The target is an immunity protein from the Klebsiella/Raoultella group.

Target sequence: MSDIELERFKTMLREESIDDLLTALAYKMPLHRLDPLIIRGRTEHITNSELIESFDRLYKAGILMTGENGQVVKGPKWVEPEFVKTEKYFPHPR

Starting nanobody, numbered sequentially along the chain: DVQLQASGGGSVQAGGSLRLSCVASQNLEFVFSVGWYRQVPGSQRERVALIENDGPTYAGSVEGRFTISRDNAKNSIYLQMNNLKPEDSAVYYCRAEFFNVYWGQGTQVTVSS

All structures and binding changes described here are predicted by computation, not observed in experiments.

## Round 1: Positions 31, 53 and 98

The nanobody receives tyrosine in place of Val31, histidine in place of Asn53 and leucine in place of Phe98. The variant ranks lower than the starting design, which remains the working design.

Originally, the backbone of Val31 in CDR1 hydrogen-bonds to the target's Arg33. Asn53 in CDR2 bonds to the backbone of the target's Tyr27, while Phe98 in CDR3 rests against its Met1, Phe9 and Phe90. The variant cannot be placed reliably on the target, so its contacts are unknown and no single replacement can be blamed.

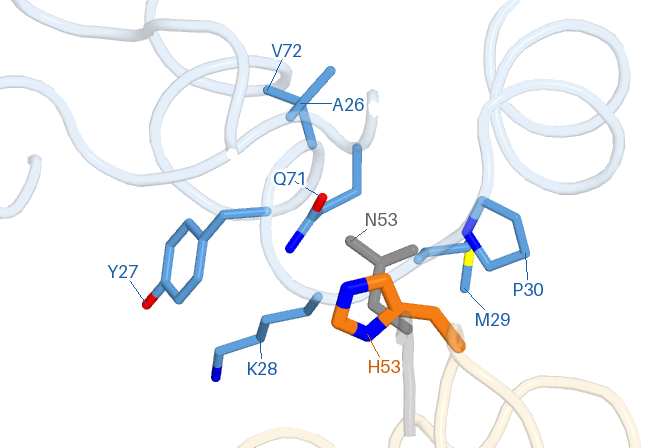
Histidine in place of Asn53 near the target's Tyr27, Lys28 and Met29, with the old side chain gray, the new one orange and target residues blue. Throughout, dashed lines are the polar contacts of just the one model drawn; the description keeps to bonds found in a majority of the models.

## Round 2: Positions 32, 53 and 99

Aspartate goes in place of Phe32, glutamine in place of Asn53 and leucine in place of Phe99. The combination is computed to be unfavorable and is dropped.

Phe32 in CDR1 lies against the target's Leu25, Lys28 and Met29, and Phe99 in CDR3 against its Met12 and Phe90. No dependable complex emerges, but a charged aspartate would be costly to bury among largely nonpolar groups, and leucine offers less surface than a ring.

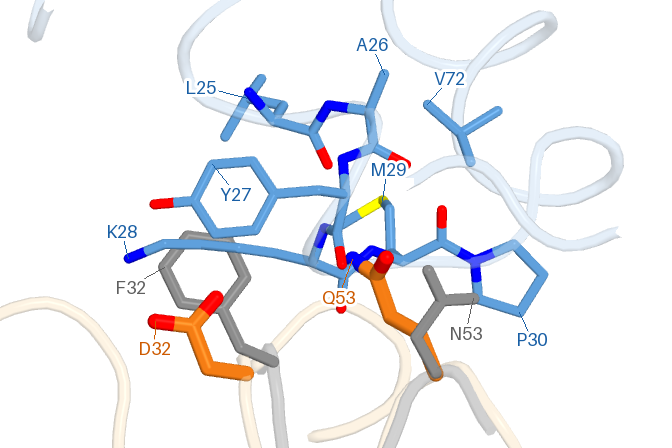
Glutamine in place of Asn53 and aspartate in place of Phe32, overlaid on the earlier pose beside the target's Leu25, Lys28 and Met29.

## Round 3: Positions 31 and 102

With leucine in place of Val31 and phenylalanine in place of Tyr102, the nanobody comes out behind in the prediction. The working design stands.

Tyr102 in CDR3 hydrogen-bonds to the target's Glu5, and phenylalanine lacks the hydroxyl for such a bond. Val31 binds through its backbone, which leucine shares. With the variant's position uncertain, the cause remains open.

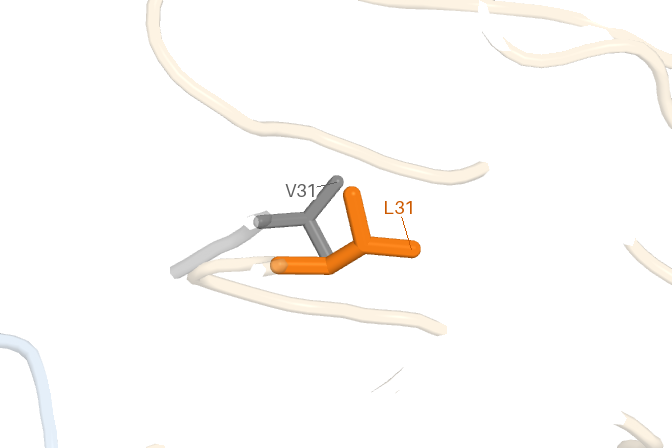
Leucine in place of Val31, with no target residue close enough to be drawn.

## Round 4: Positions 27 and 30

CDR1 takes valine in place of Asn27 and isoleucine in place of Phe30. This pair ranks higher and becomes the working design.

Asn27 has no consistent contact, and Val27 only grazes the target's Met1. Phe30 touches the target's Met1, Leu6, Phe9 and Leu37, whereas Ile30 keeps just Met1 and Phe9. The contacts alone do not explain the gain. Both new side chains branch close to the backbone, which may favor a suitable loop shape.

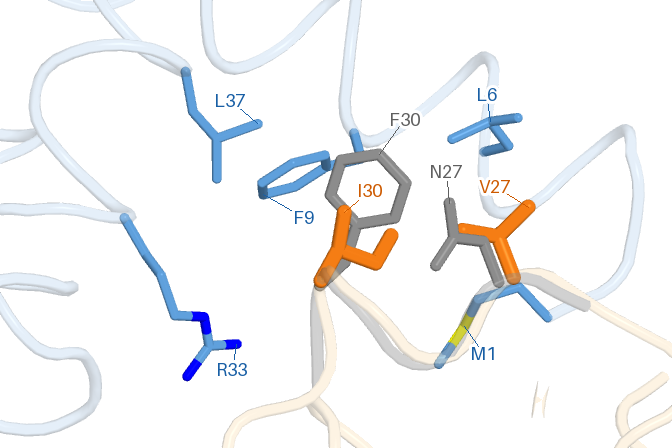
Isoleucine in place of Phe30 and valine in place of Asn27, near the target's Met1, Leu6, Phe9 and Leu37.

## Round 5: Positions 30, 32 and 54

The replacements are tyrosine in place of Ile30, leucine in place of Phe32 and isoleucine in place of Asp54. By the model, this variant is far less likely to bind, and it is set aside.

Tyrosine brings a polar hydroxyl toward the target's nonpolar Met1 and Phe9. Leucine removes the ring beside its Leu25 and Met29, and isoleucine cannot reproduce the side-chain hydrogen bonding available to Asp54, which bonds to the target's Gln71. Any of these could matter, since the new arrangement is unresolved.

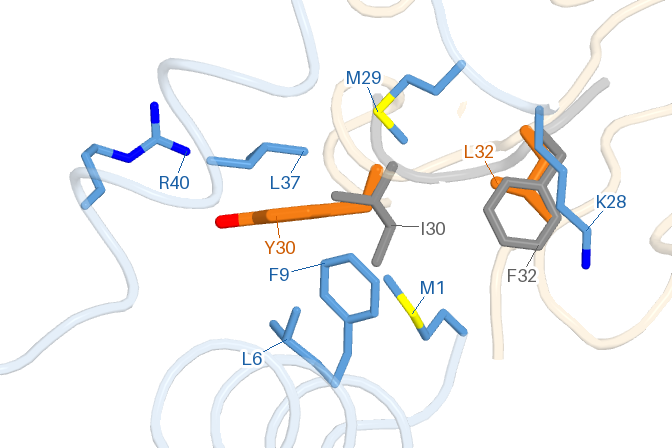
Tyrosine in place of Ile30 and leucine in place of Phe32, near the target's Met1, Phe9, Lys28 and Met29.

## Round 6: Positions 27, 31 and 99

This round puts isoleucine in place of Val27, leucine in place of Val31 and leucine in place of Phe99. The result ranks much lower and is discarded.

There is no trustworthy structure to inspect. Val27 contributes little contact and Val31 uses its backbone, so the likeliest loss is the Phe99 ring against the target's Met12 and Phe90.

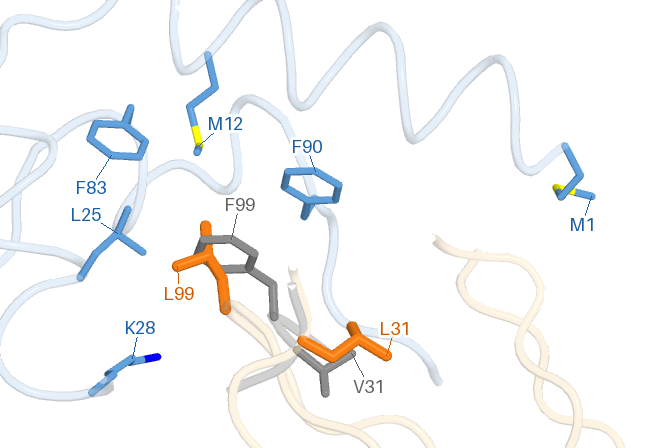
Leucine in place of both Phe99 and Val31, with the target's Met12, Leu25 and Phe90 among the residues shown.

## Round 7: Positions 32 and 53

Tyrosine in place of Phe32, together with glycine in place of Asn53, is computed to be strongly unfavorable. Neither is kept.

Both binder positions meet the target's Lys28 and Met29. Tyrosine adds a hydroxyl that may find no partner, while glycine removes the side chain that also reaches the target's Pro30 and makes CDR2 more flexible. The model finds no convincing placement for the variant.

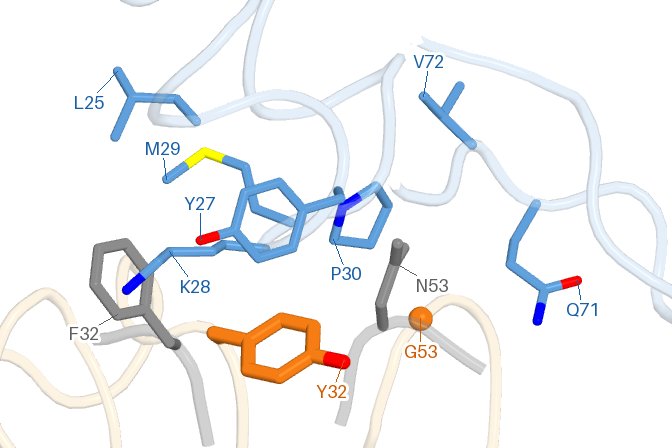
Glycine in place of Asn53 and tyrosine in place of Phe32, near the target's Leu25, Tyr27, Lys28 and Met29.

## Round 8: Positions 30 and 53

The nanobody now carries leucine in place of Ile30 and aspartate in place of Asn53. It comes out far behind in the prediction, leaving the working design unchanged.

Both replacements preserve size, yet the complex becomes uncertain. Leucine moves the branch point of the side chain facing the target's Met1 and Phe9. Aspartate introduces a charge and lacks the amide that can donate a hydrogen bond to the backbone of the target's Tyr27.

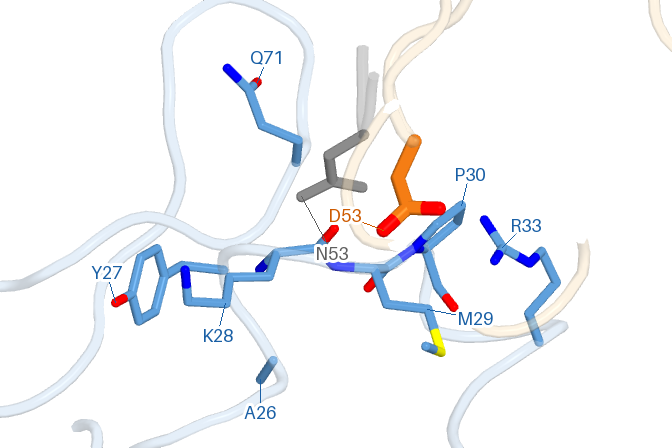
Aspartate in place of Asn53, overlaid on the earlier pose near the target's Tyr27, Lys28, Met29 and Pro30.

## Round 9: Positions 26, 31 and 57

Threonine goes in place of Gln26, leucine in place of Val31 and serine in place of Thr57. The variant ranks much higher, and all three replacements enter the working design.

In CDR1, Gln26 lies along the target's Met1 and Ser2 and bonds to the Met1 backbone. The shorter Thr26 instead hydrogen-bonds to the target's Asp3, a good partner for a hydroxyl. The binder's framework residues Asp1 and Val2 engage the target's Glu5, through a backbone hydrogen bond and packing respectively, although Asp1 also brings a like charge close. Meanwhile, Ile30 and Phe98 leave the target's Met1, and Asp54 stops resting on its Gln71.

Leu31 keeps the backbone bond to the target's Arg33, and position 57 in CDR2 stays out of contact. The new grip near the target's N terminus plausibly explains the gain, though Thr26 is not tested alone. Leu31, present in two rejected variants, is evidently acceptable in this setting.

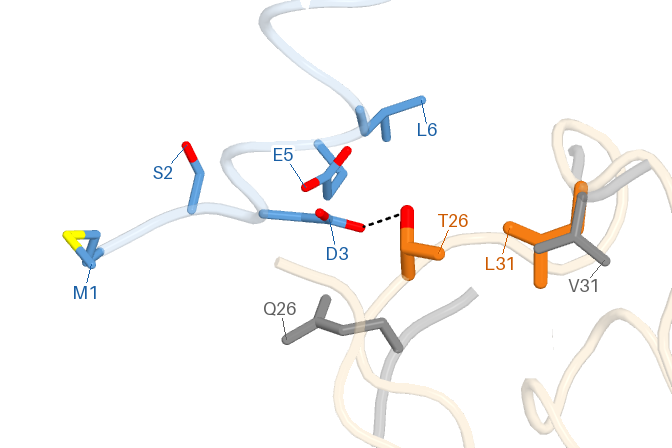
Threonine in place of Gln26 and leucine in place of Val31, with the target's Met1, Ser2, Asp3 and Glu5.

## Round 10: Positions 55 and 102

With asparagine in place of Gly55 and phenylalanine in place of Tyr102, the nanobody is more likely to bind, by the model. Both are carried forward.

Phe102 gives up the hydrogen bond to the target's Glu5 and merely brushes that residue. Position 55 makes no lasting contact before or after, but neighboring Asp54 now rests on the target's Pro30, so asparagine may reshape CDR2. Both replacements from round 3 now belong to the working design, showing how much an outcome depends on the surrounding sequence.

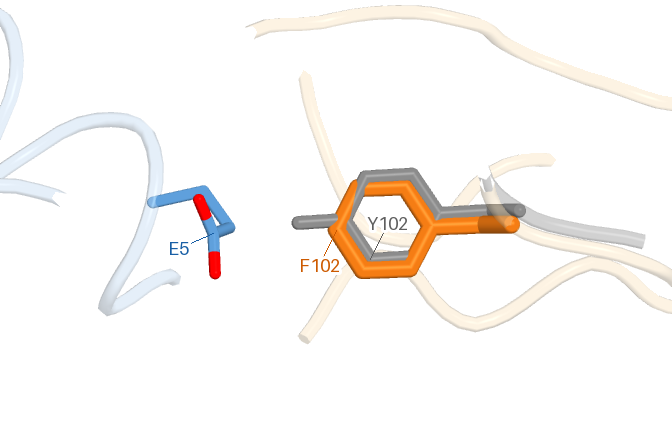
Phenylalanine in place of Tyr102 beside the target's Glu5.

## Round 11: Positions 53, 99 and 102

Aspartate in place of Asn53, isoleucine in place of Phe99 and methionine in place of Phe102 are together computed to be very unfavorable. The working design is retained.

Asn53 by now lies against the target's Met29 and Pro30, nonpolar neighbors poorly suited to a charge. Isoleucine probably cannot cover the target's Met12 and Phe90 as Phe99 does, while Phe102 has little contact to lose. These are inferences, as the variant has no well-defined placement.

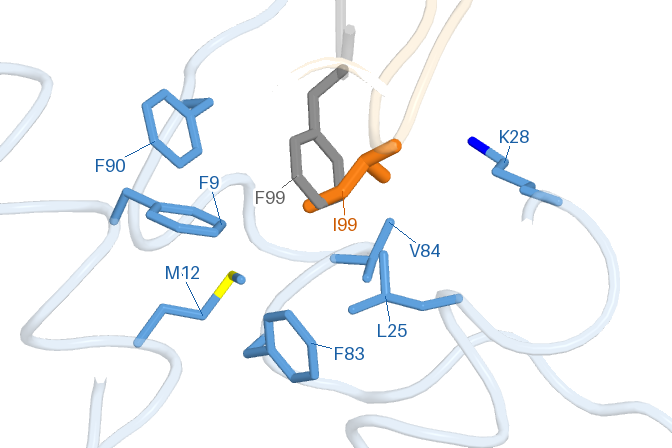
Isoleucine in place of Phe99 near the target's Phe9, Met12, Leu25 and Phe90.

## Round 12: Positions 98 and 101

CDR3 receives glycine in place of Phe98 and threonine in place of Val101. The variant ranks about level with the working design and is not adopted.

Glycine loses the contacts of Phe98 with the target's Phe9 and Phe90, and position 101 remains out of contact. However, Phe99 extends its reach to the target's Phe9 and Leu25, and Ile30 meets its Glu5, although the binder's Asp1 loses its backbone bond. Neighboring side chains appear to compensate for the missing ring.

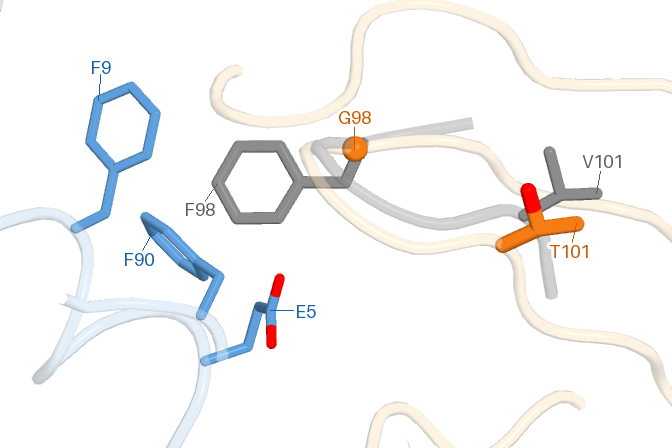
Glycine in place of Phe98 and threonine in place of Val101, near the target's Glu5, Phe9 and Phe90.

## Round 13: Positions 53 and 99

The replacements are methionine in place of Asn53 and isoleucine in place of Phe99. This pair falls far behind in the prediction and is rejected.

Both new side chains are nonpolar, like the target's Met29 and Pro30 beside position 53 and its Met12 and Phe90 beside position 99. Even so, no reliable complex forms in the model, suggesting that shape matters as well as hydrophobicity.

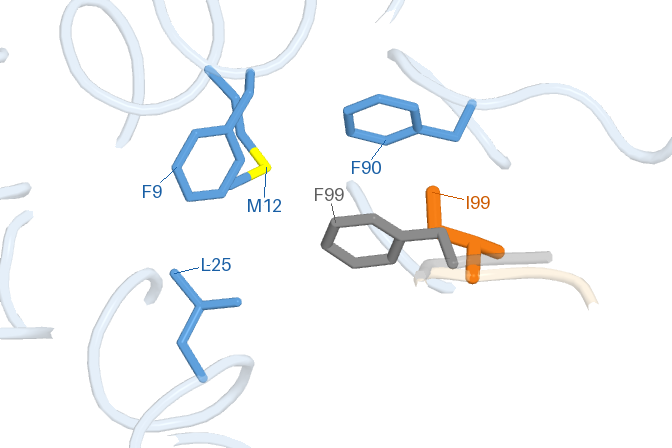
Isoleucine in place of Phe99, overlaid on the earlier pose near the target's Phe9, Met12, Leu25 and Phe90.

## Round 14: Positions 29 and 102

Phenylalanine goes in place of Glu29 and lysine in place of Phe102. The variant ranks far lower, so the working design stays.

Glu29 in CDR1 rests against the target's Arg33 and bonds to it through the backbone, whereas Phe29 finds no stable partner. Lys102 grazes the target's Pro93 rather than pairing with its Glu5. The whole nanobody shifts: Leu28 and Leu31 meet the target's Phe9 and Ile30 meets its Arg33, but Asp1, Val2 and Thr26 lose their hold on its Glu5 and Asp3. The new packing apparently cannot make up for these losses.

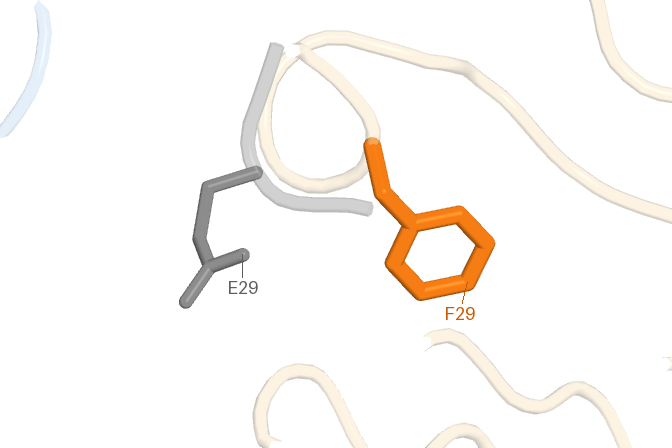
Phenylalanine in place of Glu29, with the old binder overlaid on the new pose and no target residue near enough to draw.

## Round 15: Positions 27 and 30

With asparagine in place of Val27 and leucine in place of Ile30, the nanobody is much less likely to bind, by the model. Neither replacement is carried forward.

Val27 lightly touches the target's Asp3 and Leu6, while Asn27 makes no regular contact. Ile30 sits on the target's Leu6 and Phe9, but Leu30 meets its Met1 and Leu37 instead. Asn53 regains its bond to the target's Tyr27 and Phe98 returns to its Met1. However, Thr26 loses the target's Asp3, Val2 its Glu5 and Asn100 its Pro91 backbone. Branching near the backbone may help hold CDR1 in the favored arrangement.

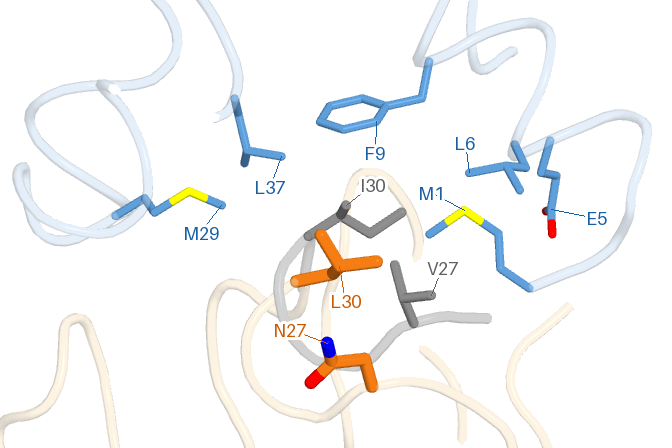
Leucine in place of Ile30 and asparagine in place of Val27, near the target's Met1, Leu6, Phe9 and Leu37.

## Round 16: Positions 26 and 31

Glutamine in place of Thr26 and valine in place of Leu31 restore two starting residues. The change is computed to be strongly unfavorable and is dropped.

Thr26 hydrogen-bonds to the target's Asp3, whereas Leu31 by now only skims its Arg33. Although the variant's contacts cannot be determined, the result suggests that this pair, rather than Ser57, drives the gain in round 9.

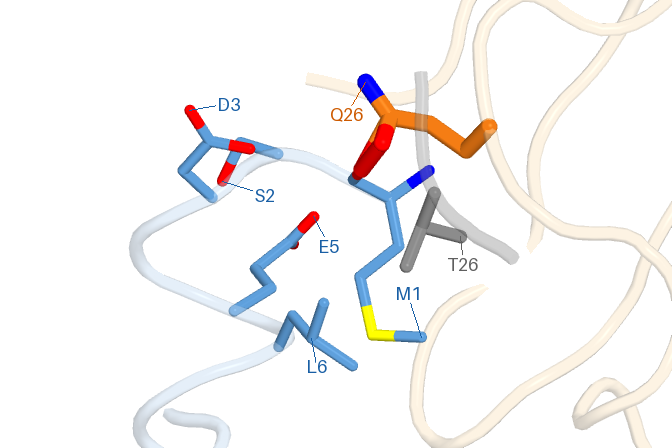
Glutamine in place of Thr26 near the target's Met1, Ser2, Asp3 and Glu5.

## Round 17: Positions 29 and 99

The nanobody takes aspartate in place of Glu29 and histidine in place of Phe99. It comes out far behind in the prediction, and the working design holds.

Aspartate keeps the charge but has less length to lay against the target's Arg33. Histidine keeps a ring, but a smaller, polar one that probably suits the target's Met12 and Phe90 poorly. The modelled placement is too uncertain to separate these effects.

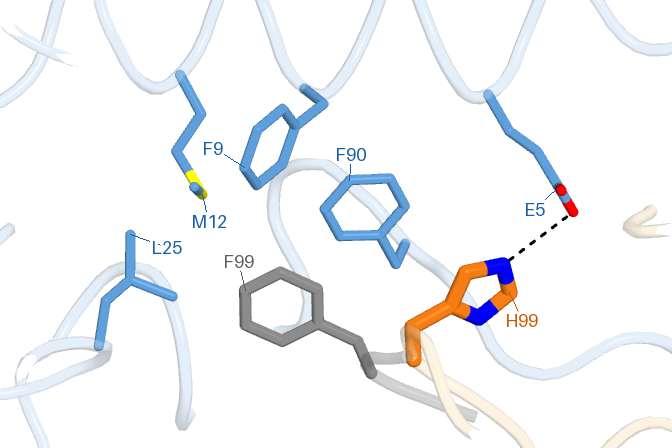
Histidine in place of Phe99 near the target's Phe9, Met12, Leu25 and Phe90.

## What the predictions favor

The best design is the one from round 10, which ranks far higher than the start and has a confidently predicted interface. It carries Thr26, Val27, Ile30, Leu31, Asn55, Ser57 and Phe102.

Final sequence: DVQLQASGGGSVQAGGSLRLSCVASTVLEILFSVGWYRQVPGSQRERVALIENDNPSYAGSVEGRFTISRDNAKNSIYLQMNNLKPEDSAVYYCRAEFFNVFWGQGTQVTVSS

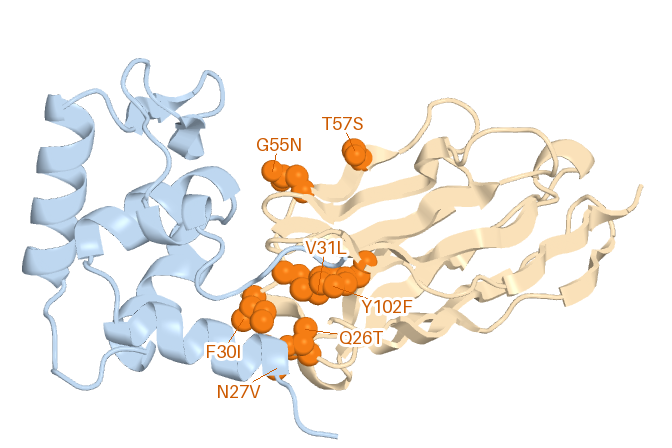
The final complex, with the target pale blue, the binder pale orange and side chains that differ from the start shown as orange spheres.

The predictions favor a nonpolar center with well-fitted side chains: branched Ile30 on the target's Leu6 and Phe9, aromatic Phe32 on its Leu25, Lys28 and Met29, and aromatic Phe99 on its Met12 and Phe90. The binder's Phe98 adds contact but appears dispensable, and position 102 needs no hydroxyl in this setting.

Around that center, they favor a short hydroxyl-bearing residue at 26 for the target's Asp3, valine at 27, and the binder's N terminus against the target's Glu5. Glu29 and Asp54 engage the target's Arg33, with Asp54 forming a salt bridge there and a hydrogen bond to its His32. Small, neutral Asn53 suits the target's Met29 and Pro30, and Asn100 bonds to the backbone of its Pro91.

Every variant that replaces the binder's Glu29, Phe32, Asn53 or Phe99, or puts leucine or tyrosine at 30, ranks lower, although always with other replacements present. The predictions therefore favor keeping those residues, avoiding charged or polar groups in the nonpolar center, and preserving the hold on the target's Asp3 and Glu5.